Interviewer: What is the target?

Designer: It is a bacterial protein of the arsenate reductase family, possibly just one domain of it.

Interviewer: And the site?

Designer: A surface of helices, strands and loops, where positively charged side chains sit beside aromatic ones. All structures and binding effects here are model predictions, and experiments might show otherwise.

Interviewer: The target sequence is: MKVVIFYEKPGCCTNAKQKAALREAGCSVIERDILHNGMSESDLASFFVNLPVEKWFNMSAPQIKNAEINPKTLDAATAMALLMQNPILIRRPLMIISKRKLCGFNQWFVQRLLKTELSAKVPIYCTHLEIETSAIAK

The starting binder, a nanobody, is: QVQLVESGGGLVQSGDSLRLSCTASGRTVGNYVLGWYRQAPGKRRELVADIDDIGDTKYADSVKGRFTISRDNTKDTVYLQMNSLKPEDTAVYYCNANDYHDDIAYWGKGTQVTVSS

Folding the sequences together gives this model.
Amino acid sequence: MKVVIFYEKPGCCTNAKQKAALREAGCSVIERDILHNGMSESDLASFFVNLPVEKWFNMSAPQIKNAEINPKTLDAATAMALLMQNPILIRRPLMIISKRKLCGFNQWFVQRLLKTELSAKVPIYCTHLEIETSAIAK
Amino acid sequence: QVQLVESGGGLVQSGDSLRLSCTASGRTVGNYVLGWYRQAPGKRRELVADIDDIGDTKYADSVKGRFTISRDNTKDTVYLQMNSLKPEDTAVYYCNANDYHDDIAYWGKGTQVTVSS
């Protein structure tokens, strides 16, 4: 049985579907609240290895949708400071699978690491409207 | 955008070796999973081998011990060394680059490998 540490936004239906797919594939999922994650800068940075700075960000966050923050223009130090100050900006989920740290949910790569297929195509973006009314009950 | 160009295919005899190369252009692919797939006539495209960004490899059972995948990130290139070729290895071989952070995959146009008995 593989253990997955899964940093989520509680109540996000997309994160719930991702966890459900992992559990259905036989994983033990340990949930962590990304908004209250307790990570140091070095802990958080370890999820971003080999990622361009713009891919560190939750592009659905209000501050990005409102153009207050443009991830494409940020250097790494500025980006890290923003993510540490406001964790809603962090691209979700952050995961640890088989000691491999991942940023975002890529179903193909997750299946490669688990050496099994997931039972359904799993969404990679949180669609807040369709999720909020049903996912919280689960 | 990423463009992938394969080379090194050809006609060889059973027992021969070939080395395929695939070079990426448009952007660097050091953080991608690079791989080789093949498709014989009338068959589905199948994974032959892949290699991820930290060097972890995966091989189809039919090629284990005969084929070796490697990558050179300074050249944005992936290689497939194919030893002890068999007629069953005859196929079009496709290069693949998978950006597992964005659920995007790129494919080359393929290179023909033909192994005569």

Each chain is numbered sequentially, with no antibody scheme, and each mutant is compared with the template, the best design so far. In CDR2, binder Asp50 forms a salt bridge with target Arg112. Is the binder improved by Asp50→Tyr?

Designer: It appears not; predicted binding worsens greatly, and no reliable bound arrangement emerges. A bulky, neutral ring probably makes a poor substitute for a small acid facing arginine.

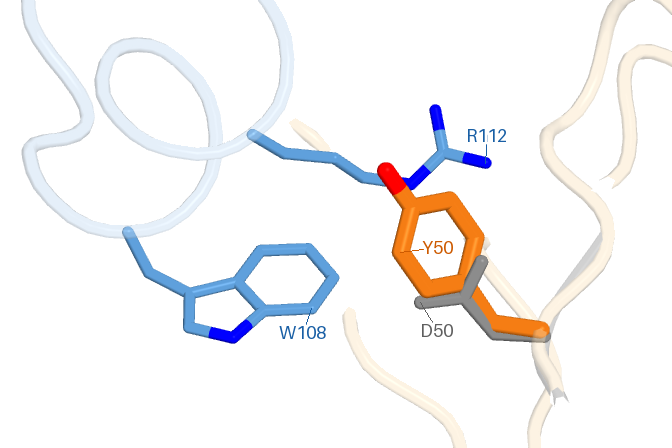
Asp50→Tyr, overlaid on the earlier pose near target Trp108 and Arg112, with the old side chain gray, the new one orange and target residues blue. Only one of the repeated predictions is pictured each time, with dashes for its possible hydrogen bonds; the text counts only contacts that most of the models share.

Interviewer: In CDR3, binder Tyr100 hydrogen-bonds to target Arg100, makes a backbone hydrogen bond to Asn106, and lies against Asn106, Trp108 and Phe109. How does Tyr100→Val affect the bound state?

Designer: It is predicted to be stabilised, and this mutant becomes the template. Valine keeps only the backbone bond and the Phe109 contact. However, binder Asp99 and Asp102 gain backbone bonds to target Asn106, and binder Val33 reaches target Arg112, although binder Asn31 loses its bond to the target's Asn50 backbone. A smaller hydrophobic residue may let the loop settle closer.

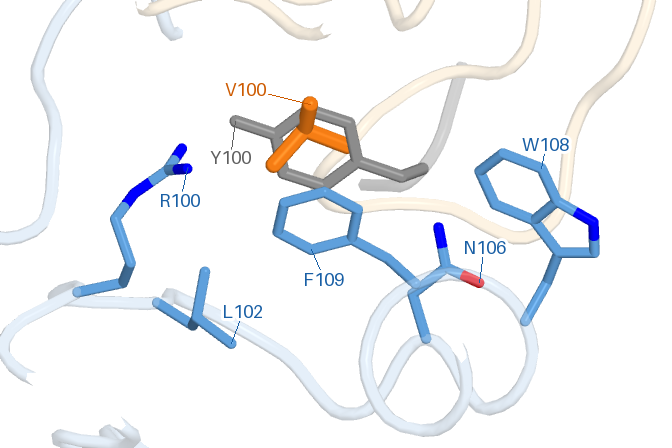
Tyr100→Val with target Arg100, Leu102, Asn106, Trp108 and Phe109.

Interviewer: Binder Asp102 now has that backbone bond, plus salt bridges to target Lys55 and Arg91. Is Asp102→Gly favourable or unfavourable?

Designer: Unfavourable, in the prediction. Glycine retains the backbone bond but cannot pair with either positive charge, which likely explains the loss.

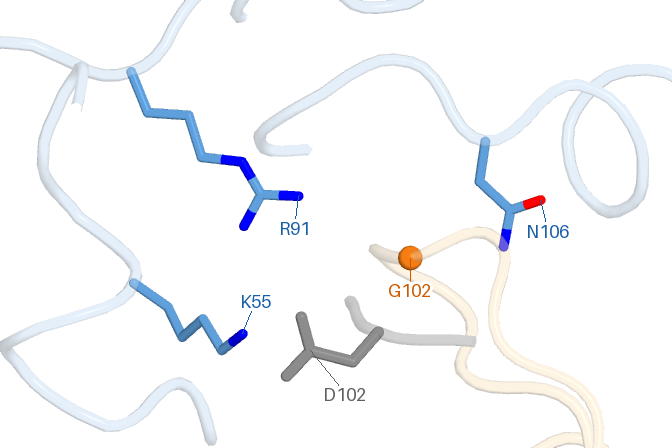
Asp102→Gly with target Lys55, Arg91 and Asn106.

Interviewer: Binder His101 rests on target Leu51, hydrogen-bonds to the Cys103 backbone and has a backbone bond to Arg91. Does His101→Tyr give better affinity than the template?

Designer: Yes, better predicted affinity, so it is carried forward. Tyrosine keeps the Leu51 and Arg91 contacts, lies against Cys103 instead of bonding to it, and hydrogen-bonds to the target's Val49 backbone. The longer side chain seems to fill this spot while reaching a new polar partner.

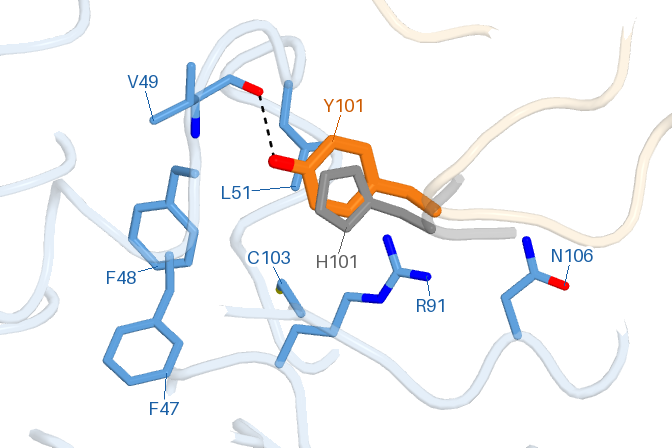
His101→Tyr with target Phe47, Phe48, Val49, Leu51, Arg91, Cys103 and Asn106.

Interviewer: Binder Ile54, Lys58 and Asn98 lean on target Arg100, Arg112 and Trp108, respectively. Does Ile54→Tyr + Lys58→Ile + Asn98→His improve the binder?

Designer: It appears so in the model, and all three enter the template. Each new residue keeps its predecessor's partner. Rings may sit better against arginine and tryptophan, and removing lysine may ease repulsion near Arg112, but no single substitution can take the credit.

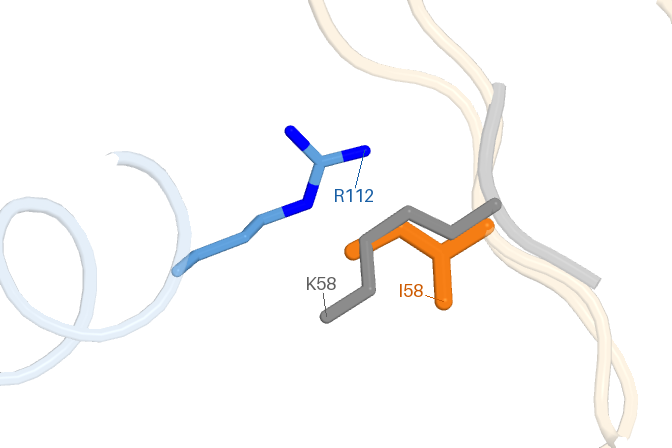
Lys58→Ile with target Arg112.

Interviewer: Binder Val100 touches target Phe109 and keeps its backbone bond to Asn106. How would you characterise the impact of Val100→Thr on the bound state?

Designer: The model has it destabilised, although both contacts persist. Threonine has nearly valine's shape, so the likely cost is placing a hydroxyl where a methyl group suited the aromatic neighbour.

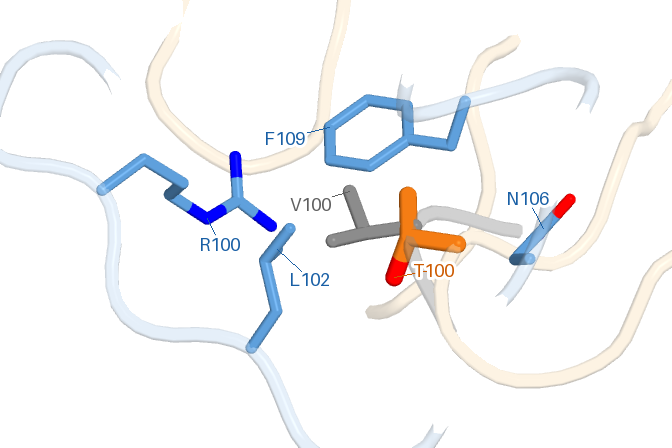
Val100→Thr with target Arg100, Leu102, Asn106 and Phe109.

Interviewer: Binder Asp53 pairs with target Arg100, while binder Val100 and Tyr101 sit as described. Is Asp53→Arg + Val100→Glu + Tyr101→Phe favourable or unfavourable?

Designer: Strongly unfavourable, as computed. Arg53 gives up the salt bridge and bonds to the target's Val49 backbone, which Phe101 no longer does. Glu100 keeps valine's contacts but puts a charge beside target Phe109. Binder Asp56 gains a salt bridge to target Arg100, and binder Asp50 presses against Arg112, without rescuing the mutant. Any of the substitutions could contribute to the loss.

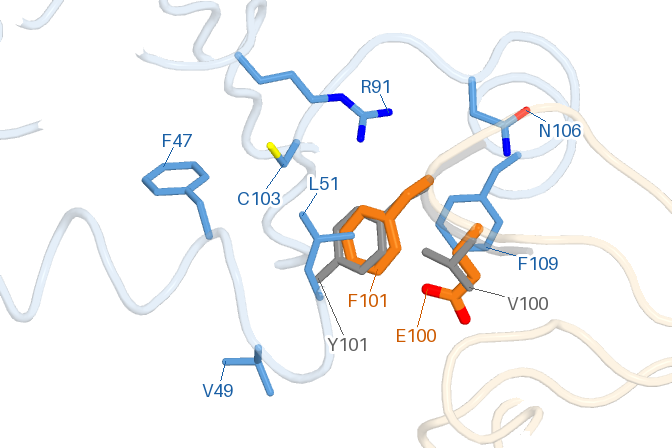
Tyr101→Phe + Val100→Glu with target Phe47, Val49, Leu51, Arg91, Cys103, Asn106 and Phe109.

Interviewer: In CDR1, binder Asn31 only grazes target Asn50. Does Asn31→Phe give better affinity?

Designer: No, much poorer predicted affinity. The ring contacts target Asn50, Pro52 and Lys55, but binder Tyr101 loses its bond to the Val49 backbone. Added bulk at this edge may disturb how CDR3 sits.

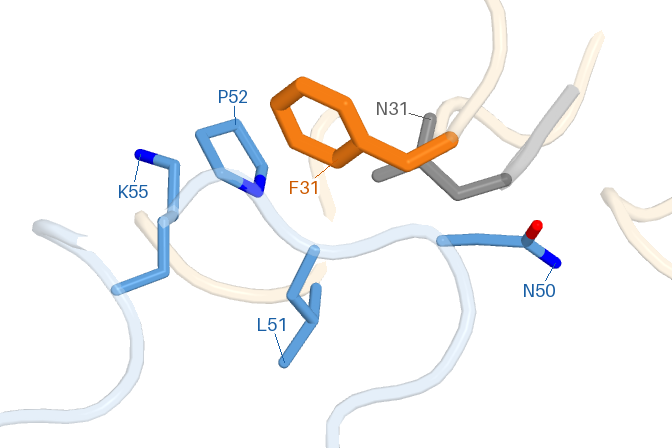
Asn31→Phe with target Asn50, Leu51, Pro52 and Lys55.

Interviewer: Binder Tyr54 lies against target Arg100. Is the binder improved by Tyr54→Phe?

Designer: It appears not; predicted binding hardly changes, so tyrosine stays. Phenylalanine makes the same contact, suggesting that the hydroxyl adds little.

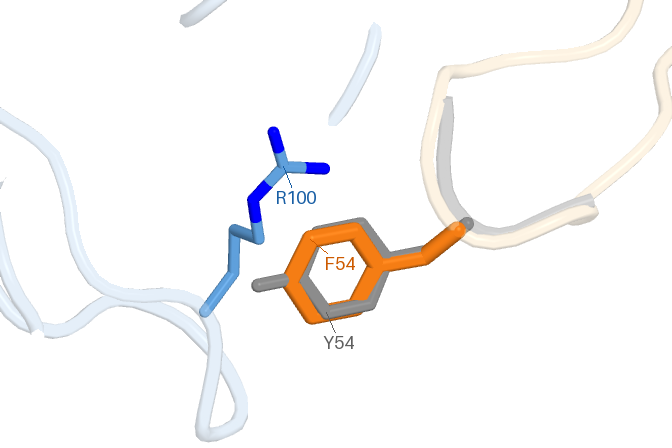
Tyr54→Phe with target Arg100.

Interviewer: Binder Ile51 scarcely reaches target Arg112. What does Ile51→Leu do to the bound state?

Designer: It is essentially unaltered in the model, and the template stands. Leucine is just as peripheral, so this conservative swap probably has little to act on.

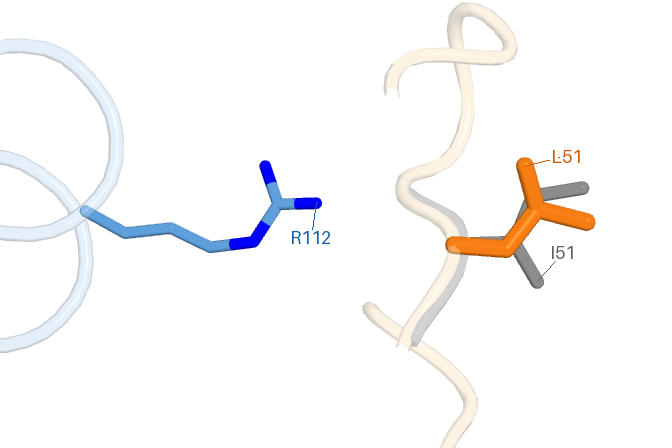
Ile51→Leu with target Arg112.

Interviewer: Binder His98 rests on target Trp108. Is His98→Ala favourable or unfavourable?

Designer: It is predicted to be very unfavourable. Alanine holds no lasting contact with the target, and the binder shifts. Binder Asp99 loses its backbone bond to Asn106, and Tyr101 its bonds to Val49 and Arg91. New contacts, from binder Asn31, Val100 and Asp103 to target Asn50, Trp108 and Asn106 respectively, do not compensate. Histidine may brace the whole loop against the tryptophan.

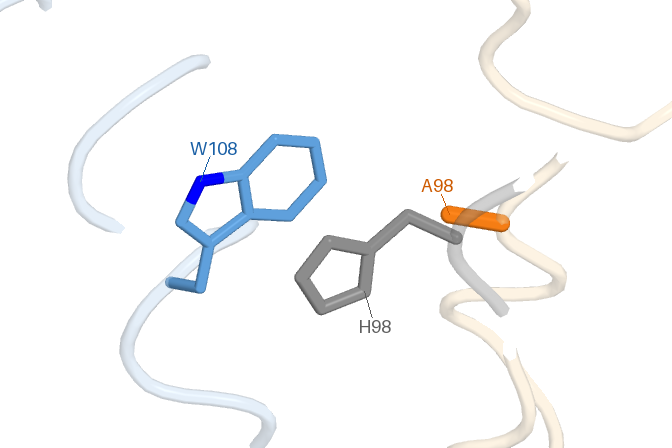
His98→Ala with target Trp108.

Interviewer: Binder Thr57 only brushes target Arg112. Does Thr57→Val give better affinity than the template?

Designer: No, about equal predicted affinity, and it is not adopted. Valine is equally marginal to the interface, so the change in polarity seems to matter little here.

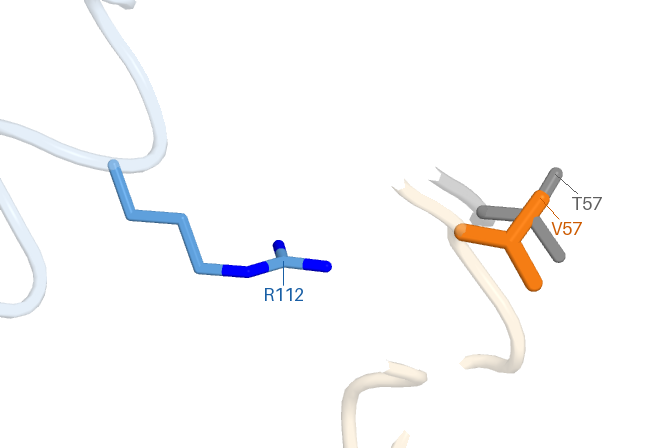
Thr57→Val with target Arg112.

Interviewer: Binder Asp50 still has its salt bridge to target Arg112. Does Asp50→Glu improve the binder?

Designer: It appears not; modelled binding worsens sharply. The salt bridge survives, but binder Asp56 loses its backbone bond to Arg112, and binder Ile58 loses touch with that arginine. The extra methylene probably upsets the fit around it. Taken with the tyrosine mutant, this suggests that size matters here even when the charge is kept.

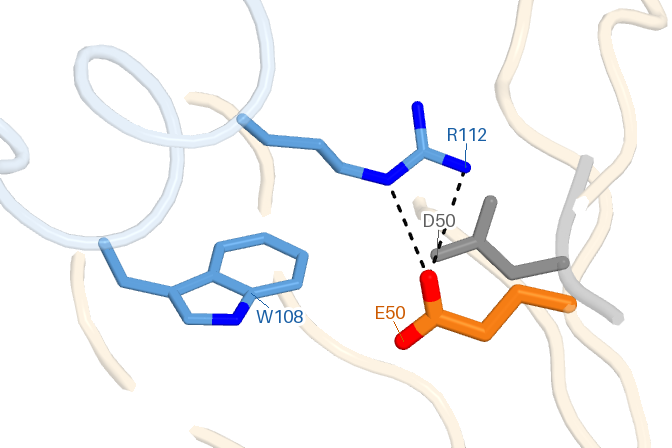
Asp50→Glu with target Trp108 and Arg112.

Interviewer: Binder Asp56 holds target Arg112 through both a salt bridge and a backbone hydrogen bond. How does Asp56→Asn affect the bound state?

Designer: It is predicted to be greatly destabilised. The backbone bond remains, but the salt bridge goes, as does binder Val33's contact with Arg112. Since asparagine is similar in size, the missing charge is the likely cause.

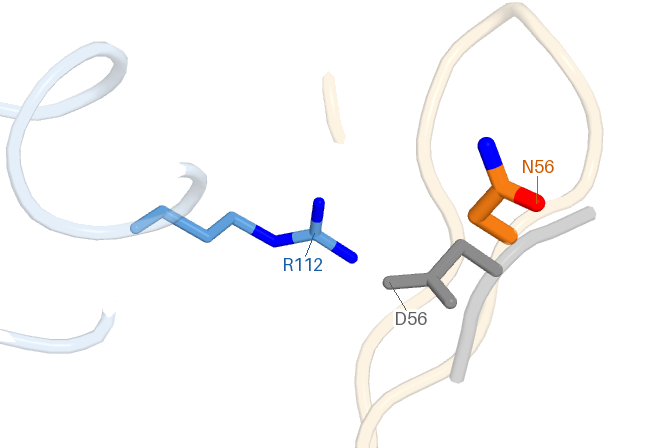
Asp56→Asn with target Arg112.

Interviewer: Returning to binder His98, against target Trp108, is His98→Gln favourable or unfavourable?

Designer: Unfavourable, by the prediction. Glutamine still touches Trp108, and binder Asn31 regains its bond to the target's Asn50 backbone, so the contacts alone do not explain the drop. A flat ring may suit tryptophan better than a flexible amide does.

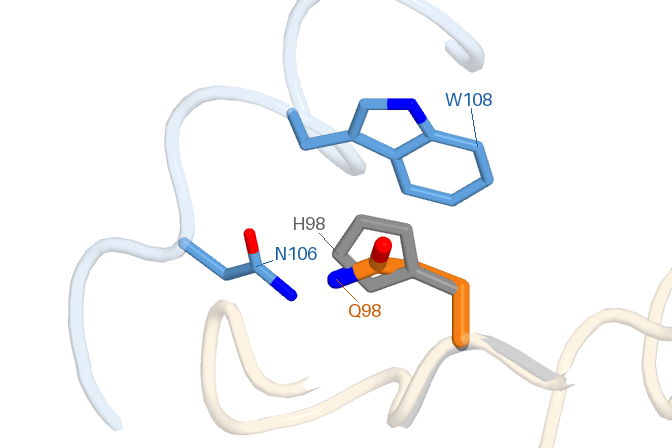
His98→Gln with target Asn106 and Trp108, the old binder overlaid on the new pose.

Interviewer: Which design is best overall?

Designer: The one carrying Ile54→Tyr + Lys58→Ile + Asn98→His + Tyr100→Val + His101→Tyr. It is predicted to bind far better than the starting nanobody, with a confidently modelled interface.

Its sequence is: QVQLVESGGGLVQSGDSLRLSCTASGRTVGNYVLGWYRQAPGKRRELVADIDDYGDTIYADSVKGRFTISRDNTKDTVYLQMNSLKPEDTAVYYCNAHDVYDDIAYWGKGTQVTVSS

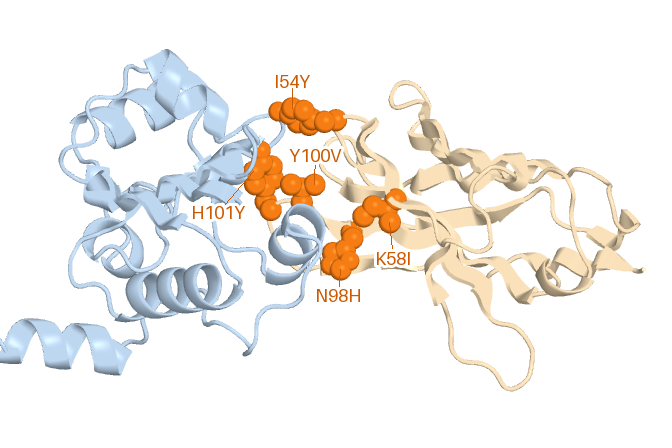
The whole final complex, with the target pale blue, the binder pale orange and side chains that differ from the start as orange spheres.

Interviewer: What does this target want from a binder?

Designer: The predictions favour acids facing its positive charges. Binder Asp50, Asp52 and Asp56 surround target Arg112, Asp52 and Asp53 pair with target Arg100, and Asp102 meets target Lys55 and Arg91. The evidence is direct for positions 50, 56 and 102.

Against target Trp108 and Phe109, which binder Val33 also covers, they favour histidine at binder position 98 and a compact hydrophobic residue at 100. Tyrosine at 101 contacts target Leu51 and Cys103 while reaching the Val49 backbone, and the CDR3 backbone bonds to target Asn106. Binder position 54 accepts tyrosine or phenylalanine, and 51 and 57 tolerate conservative swaps.

The changes to avoid, on these predictions, are enlarging Asp50, removing the charge at 56 or 102, trading away the ring at 98, making 100 polar, and putting a bulky ring at 31.